The target was the secreted protein NIS1 from Leotiomycetes.

Target sequence: MRFSTATISSALTALTFLVPANARIAGVAAPAVIAPGTPFVVQLLTENYIQTVYDVSAAFGLSPAPGYQGALGTTIGSVYIGPGKSNILEPLNFTVSIDSDTIYGQKTLTAAVMSLYGVSSSPALTGFNVTVTVGKETSTDYVQSSGSIVF

Starting binder sequence: DEELARLFRDNPPSSPQYAAGFEEVFRAILAEEGLDEDDLSPAEMDEVSHKANEAIREMQRQAQHQ

Predicted structure:
Amino acid sequence: MRFSTATISSALTALTFLVPANARIAGVAAPAVIAPGTPFVVQLLTENYIQTVYDVSAAFGLSPAPGYQGALGTTIGSVYIGPGKSNILEPLNFTVSIDSDTIYGQKTLTAAVMSLYGVSSSPALTGFNVTVTVGKETSTDYVQSSGSIVF
Amino acid sequence: DEELARLFRDNPPSSPQYAAGFEEVFRAILAEEGLDEDDLSPAEMDEVSHKANEAIREMQRQAQHQ
């Protein structure tokens, strides 16, 4: 039974119903041009979600464009994520690099993210990819994925 | 509609107000598509969550004036 329908109910609802925002990883972003052998930041992009999400880890790979379905390519980095960086609406930033001998041209950068969804901690492996150019100088411009892929 | 757009404009995504609005949009899409919240497959959960975020972004785009 609700107390008072006007001022007190609204104030109590606002204070009592502090619903924590849930978030999942929904994309990857990277510099449009990446120089071999030079560190750069890859981002995992987040969005609101209906369930709590625990992101365990991510791995990043590079392959010739357009890449292969279900394949990461050459591993360029992997990271632990953990509870302190899960279920938040801020993008996650990680520093990786590609091999200094990488041939110039268009490549597919792929992220594979292992996460536990909901109160049941249901495991899922989700992928994201973006087309980048390996070239002389790492750009400040970023490109981002437009969807997810299944591994 | 206009009230939801204002809610999403005036509150950051991490706020409880935004989260409550997101849940409202999520449930509205479930109702529109005839889906049961208690019986969603993982694929349906993912798709409806994505649609909800797209709908919110569209509301913000239409309401945004600078």

All structures and effects on binding described here were computed, and none has been tested by experiment.

## Design 1: p.Asn53His

Asn53, in the binder's third helix, lay against the target's Glu47 and hydrogen-bonded to the backbone of its Asn48. The model predicted improved binding for p.Asn53His, and this design became the running best.

His53 preserved both interactions and also packed against Asn48, although the binder's Phe22 lost touch with the target's Ile50. The imidazole ring probably helped by offering a broader surface while still supplying a polar nitrogen for the backbone hydrogen bond.

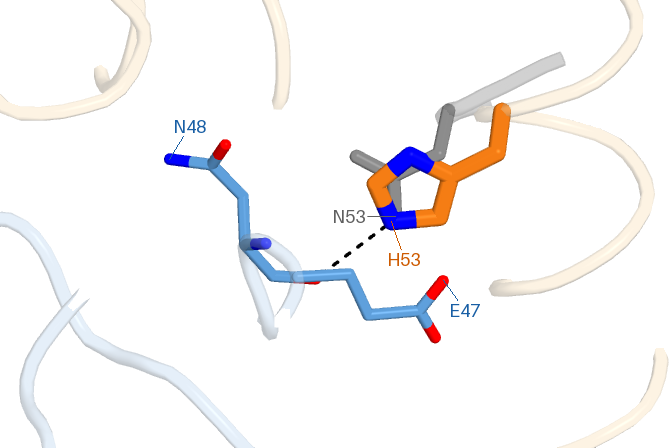
Close-up of p.Asn53His, with the old side chain in gray, the new one in orange and the target's Glu47 and Asn48 in blue. Only one of the repeated predictions is pictured each time, with dashes for its possible hydrogen bonds; a bond that most other predictions lack is treated as absent in the text.

## Design 2: p.Ser14Asn

Ser14, in the loop between the binder's first two helices, rested on the target's Leu89. In the predicted comparison of p.Ser14Asn with the running best, the advantage went to the running best.

Asn14 still touched Leu89, and elsewhere the binder's Asp1, Leu7 and Ala20 picked up the target's Thr5, Leu12 and Thr16, respectively. These contacts did not explain the setback, though a larger polar group may have been an awkward neighbor for leucine.

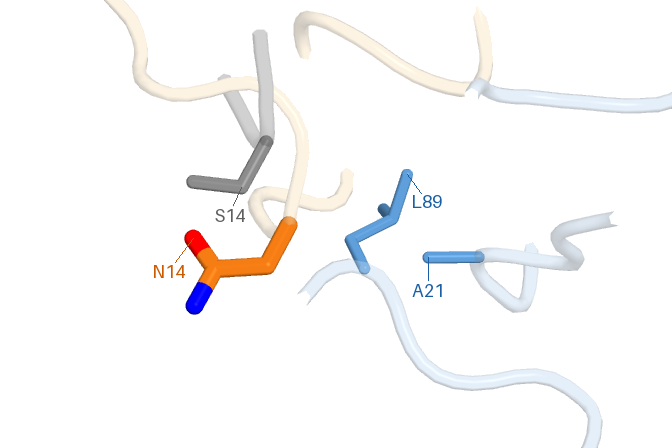
Close-up of p.Ser14Asn with the target's Ala21 and Leu89.

## Design 3: p.Ser49Phe

The binder's Ser49, in the third helix, sat against the target's Tyr49. With p.Ser49Phe in place, the binder was predicted to fall far short of the running best.

The model could not place this variant on the target with confidence, so there were no new contacts to interpret. Most likely the space that held a serine was too tight for a phenyl ring.

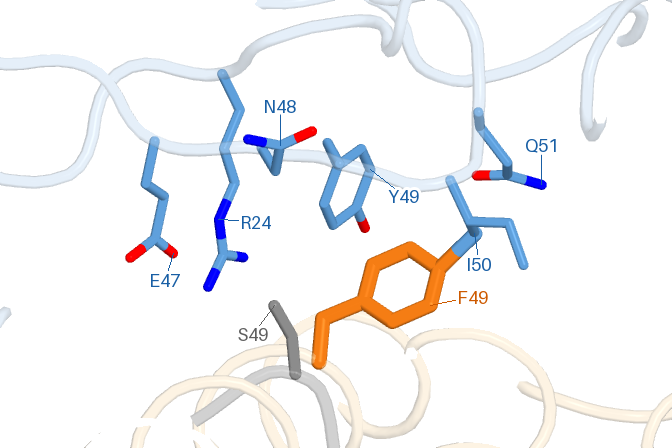
Close-up of p.Ser49Phe with the target's Arg24 and the stretch from Glu47 to Gln51.

## Design 4: p.Met45Phe

Met45, a turn earlier in the same helix, lay across the target loop formed by Tyr49, Ile50 and Gln51. The p.Met45Phe variant was expected to bind much less tightly than the running best.

No reliable binding arrangement emerged. Both side chains are hydrophobic, which suggested a problem of shape: methionine can bend to follow an uneven surface, whereas a rigid, flat ring cannot.

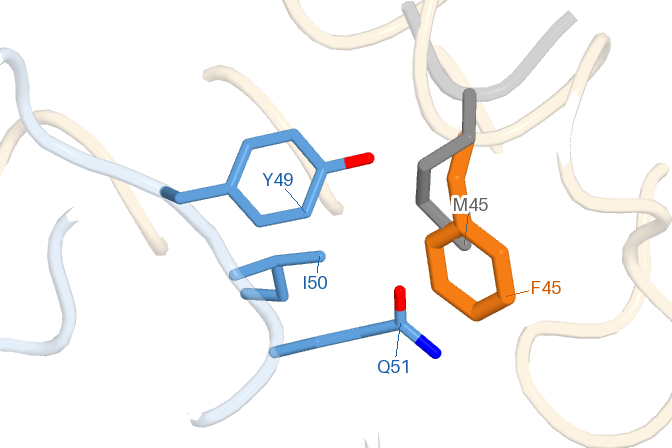
Close-up of p.Met45Phe with the target's Tyr49, Ile50 and Gln51.

## Design 5: p.Pro13Leu

Pro13, in the binder's first loop, packed against the target's Leu89 and used its backbone to hydrogen-bond to the target's Asn48. Far weaker binding was computed for p.Pro13Leu.

The position of this variant on the target was left uncertain. Leucine could in principle make the same backbone bond, so the proline's value may have lain in its compact ring, which restricts the backbone and could hold the loop ready for Asn48.

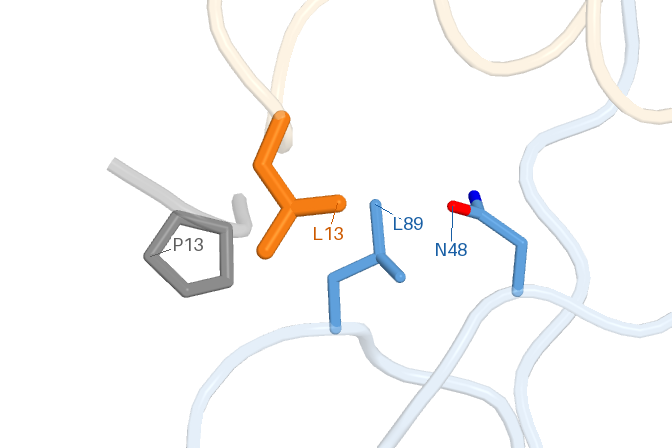
Close-up of p.Pro13Leu with the target's Asn48 and Leu89.

## Design 6: p.Tyr18Thr

Tyr18, in the binder's second helix, leaned on the target's Asn48. Taken on its own, p.Tyr18Thr appeared in the model to disfavor binding strongly.

Here too the model found no convincing complex. An aromatic ring offers a broad face to an asparagine amide, and threonine, despite having a hydroxyl of its own, was probably too short to replace it.

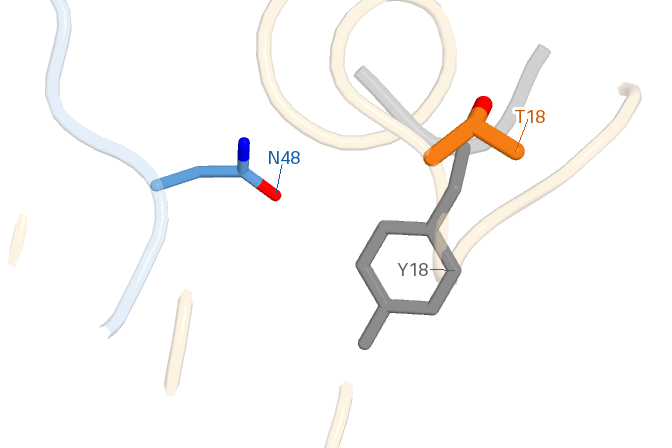
Close-up of p.Tyr18Thr with the target's Asn48.

## Design 7: p.Pro42Tyr

Pro42, near the start of the binder's third helix, had no consistent contact with the target. The model's output for p.Pro42Tyr indicated improved binding, and the mutation joined His53 in the running best.

Tyr42 reached Tyr117 and Ala124, both in strands of the target, while the binder's Ala20 gained contact with the target's Thr16. The long aromatic side chain seemed to extend the interface onto an unused, fairly hydrophobic patch without disturbing the existing contacts.

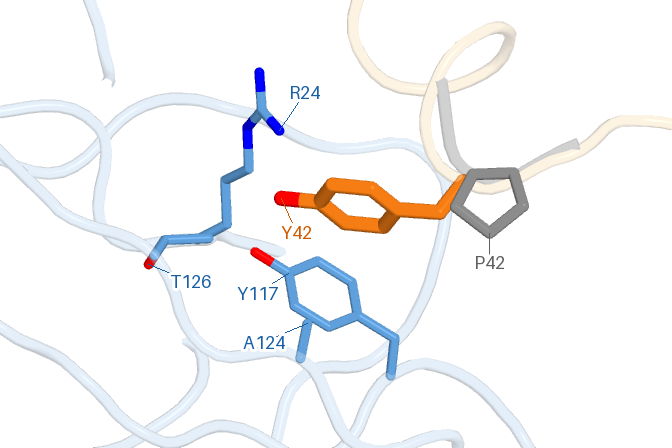
Close-up of p.Pro42Tyr with the target's Arg24, Tyr117, Ala124 and Thr126.

## Design 8: p.Phe22Ile

Phe22, in the binder's second helix, covered the target's Asn48 and Tyr49. When p.Phe22Ile was set against the running best, predicted binding favored the running best by a wide margin.

Ile22 touched only Asn48. The binder's Phe26 took up contact with Tyr49, and a hydrogen bond to the target's Glu47 passed from the binder's His53 to its Ser49, while Pro13 came away from the target's Leu89. The smaller, branched side chain apparently could not fill the ring's place, and the surrounding adjustments did not compensate.

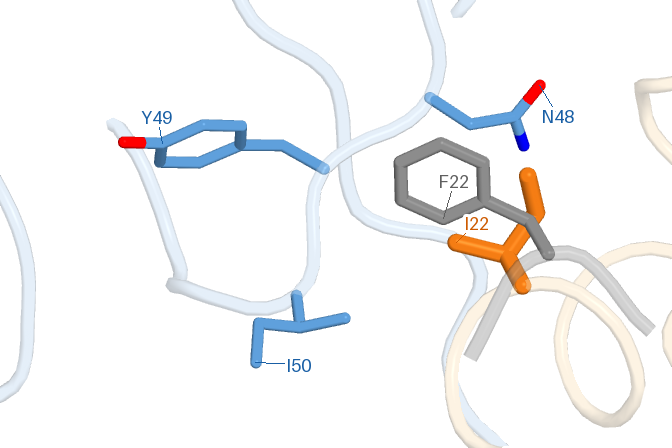
Close-up of p.Phe22Ile with the target's Asn48, Tyr49 and Ile50.

## Design 9: p.Gly21Gln

Gly21, also in the binder's second helix, only grazed the target's Leu12. Carrying p.Gly21Gln, the binder appeared in the model to underperform the running best badly.

Gln21 found no lasting partner, and the binder shifted on the target. Its Phe8 met the target's Pro91, but the Pro13 and His53 hydrogen bonds to the target's Asn48 and Glu47, respectively, were lost, as was the packing of its Ala19 on the target's Ala21. Glycine may have mattered by leaving room for a close approach.

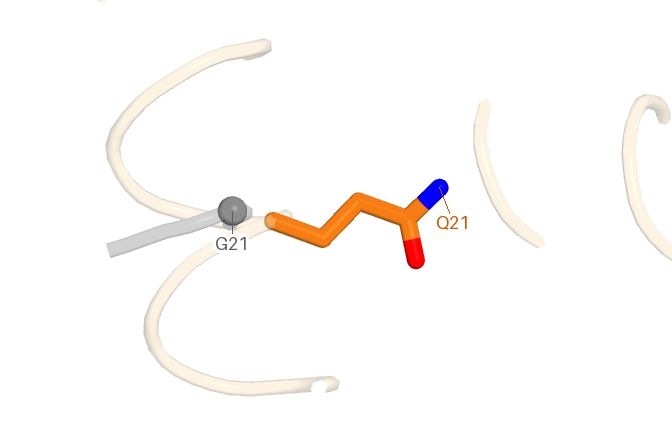
Close-up of p.Gly21Gln, with no target residue near enough to be drawn.

## Design 10: p.Ser49Thr

The binder's Ser49 still rested against the target's Tyr49 in the running best. The p.Ser49Thr variant was predicted to bind more tightly, and it became the running best, retaining His53 and Tyr42.

Thr49 packed against the target's Arg24 as well as Tyr49. The gain came even though the binder's Ala20 left the target's Thr16 and His53 gave up a hydrogen bond to the target's Glu47. Together with the phenylalanine result, this suggested a small gap with room for an added methyl group but not a ring.

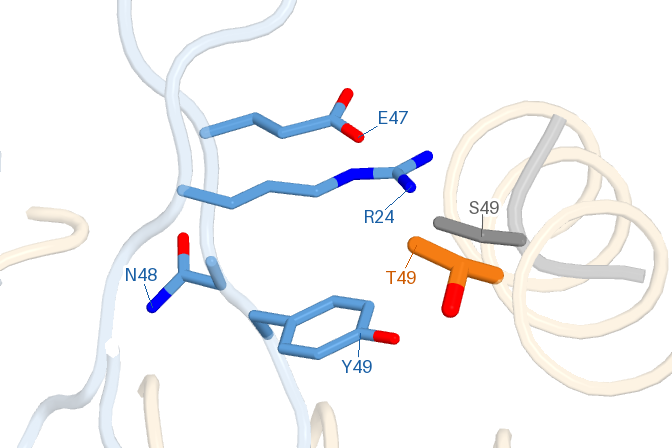
Close-up of p.Ser49Thr with the target's Arg24, Glu47, Asn48 and Tyr49.

## Design 11: p.Tyr18Leu

The binder's Tyr18, which lay on the target's Asn48, was replaced this time by an aliphatic side chain. The calculation for p.Tyr18Leu gave much weaker binding.

Leu18 made no persistent contact, and the binder's Pro13 lost its hold on the target's Asn48 and Leu89, though Phe22 regained the target's Ile50. Since neither threonine nor leucine could stand in, the tyrosine's reach and flat ring probably mattered, perhaps also in bracing the neighboring loop.

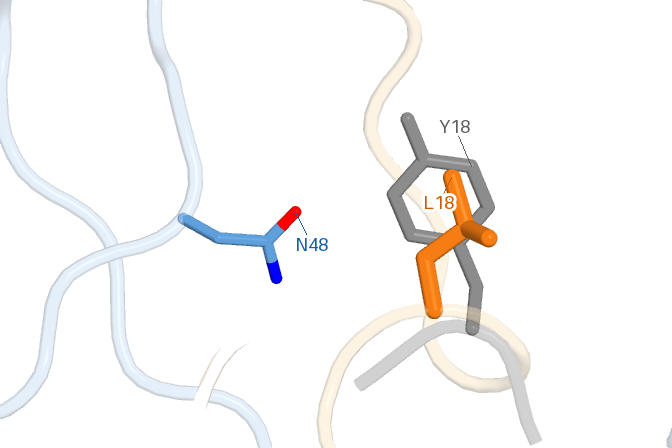
Close-up of p.Tyr18Leu with the target's Asn48.

## Design 12: p.His50Phe

His50, in the binder's third helix, just brushed the target's Arg24. By itself, p.His50Phe was predicted to work against binding.

Phe50 settled on nothing in the target, and the other contacts were unchanged. So faint a lost contact explained little, but a polar ring may have been better suited to this edge of the interface.

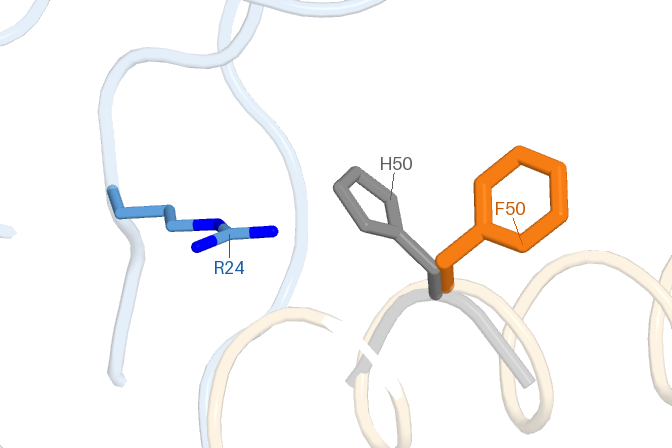
Close-up of p.His50Phe with the target's Arg24.

## Design 13: p.Phe26Leu

Phe26, in the binder's second helix, packed against the target's Ile50. The model reported essentially unaltered binding for p.Phe26Leu, and the running best kept its phenylalanine.

Leu26 maintained the contact, and the binder's Phe22 and Arg27 also closed in on Ile50. Hydrophobic cover for this isoleucine seemed to be sufficient, with no particular need for an aromatic ring at position 26.

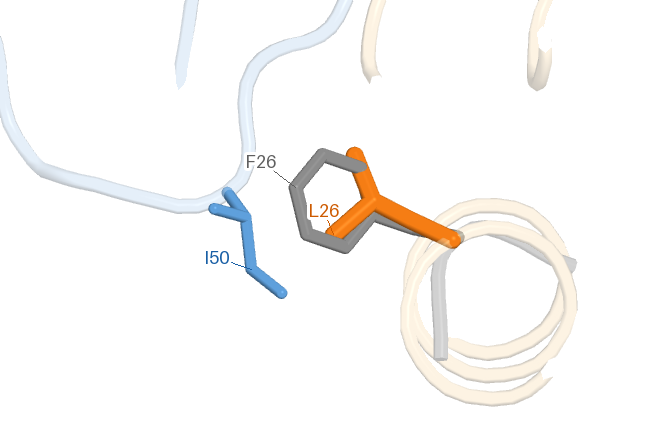
Close-up of p.Phe26Leu with the target's Ile50.

## Design 14: p.Asp46Gln

Asp46, in the binder's third helix, formed a salt bridge with the target's Arg24. Between p.Asp46Gln and the running best, the computed advantage in binding lay heavily with the running best.

Gln46 made only glancing contact with the target's Arg24 and Ser148. Glutamine can form hydrogen bonds but is neutral and longer than aspartate, so losing a well-placed negative charge was the likeliest cause.

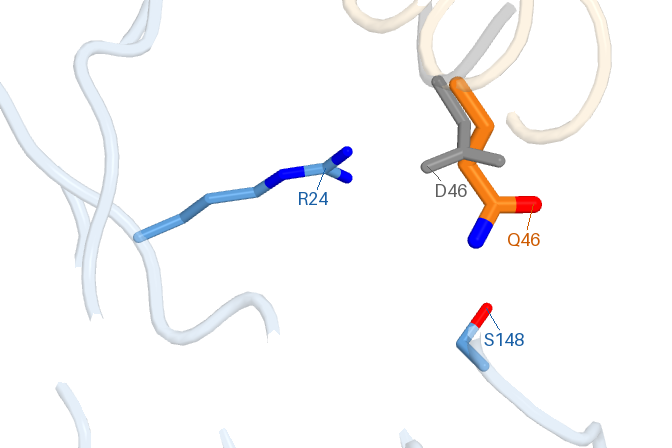
Close-up of p.Asp46Gln with the target's Arg24 and Ser148.

## Design 15: p.Val25Tyr

Val25, in the binder's second helix, lay at the very limit of contact with the target's Phe3. With p.Val25Tyr, the binder was predicted to underperform the running best.

Tyr25 formed no stable contact with the target, although the binder's Ala20 returned to the target's Thr16. The contacts offered no clear explanation; the larger ring may have upset packing within the binder.

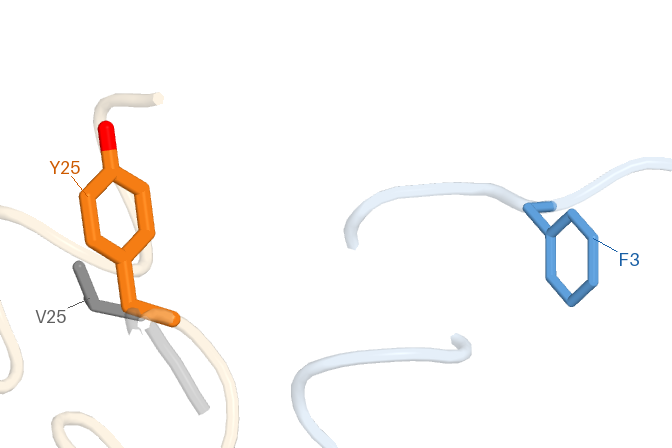
Close-up of p.Val25Tyr with the target's Phe3.

## Design 16: p.His53Phe

The binder's His53 packed against the target's Glu47 and Asn48 and hydrogen-bonded to the Asn48 backbone. The p.His53Phe variant was expected to bind far less tightly than the running best and was not kept.

The model gave no trustworthy placement for it. Asparagine and histidine could both make the backbone hydrogen bond, whereas a phenyl ring cannot, so this site probably needed a polar group as well as packing surface.

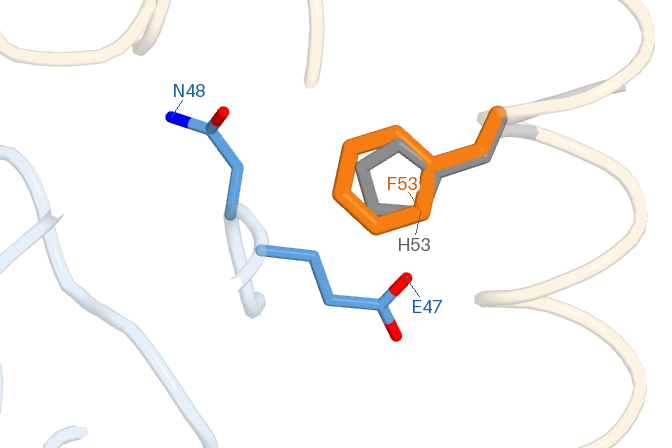
Close-up of p.His53Phe, with the variant laid onto the earlier design's pose beside the target's Glu47 and Asn48.

## What NIS1 wants from a binder

The best overall was design 10, which combined p.Pro42Tyr, p.Ser49Thr and p.Asn53His. It was predicted to bind far better than the starting binder, and its interface was modeled with confidence.

Final binder sequence: DEELARLFRDNPPSSPQYAAGFEEVFRAILAEEGLDEDDLSYAEMDEVTHKAHEAIREMQRQAQHQ

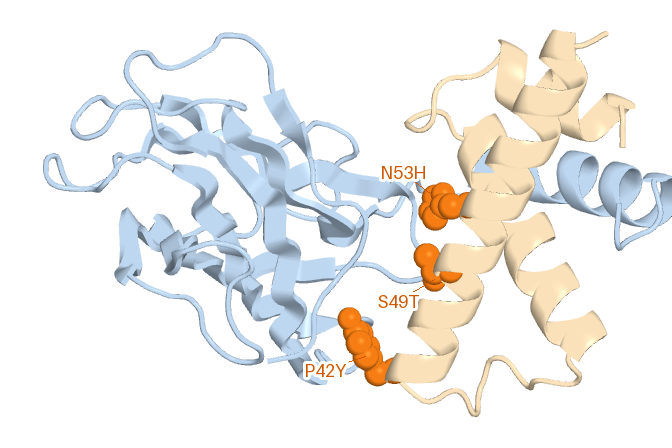
The whole final complex, with the target in pale blue, the binder in pale orange and the side chains that differ from the start as orange spheres.

The predictions favored a close fit around the target's Glu47 to Gln51 stretch and its Arg24. On the binder, that meant Pro13 and aromatic rings at 18 and 22 around the target's Asn48, a flexible methionine at 45 along the adjoining loop, and either phenylalanine or leucine at 26 against the target's Ile50. They also favored a hydrogen-bonding side chain at 53, with histidine ahead of asparagine, a negative charge at 46 facing Arg24, and a small residue at 49, with threonine ahead of serine. Tyrosine at 42 broadened the interface to the target's Tyr117 and Ala124.

The predictions argued most strongly against phenylalanine at binder positions 45, 49 and 53, shrinking the rings at 18 and 22, replacing Pro13 or Gly21, and neutralizing Asp46. The larger side chains tried at 14, 25 and 50 were also disfavored, though less severely. Added bulk was favored only where it reached more of the target while sparing the Asn48 hydrogen bonds and the Arg24 salt bridge.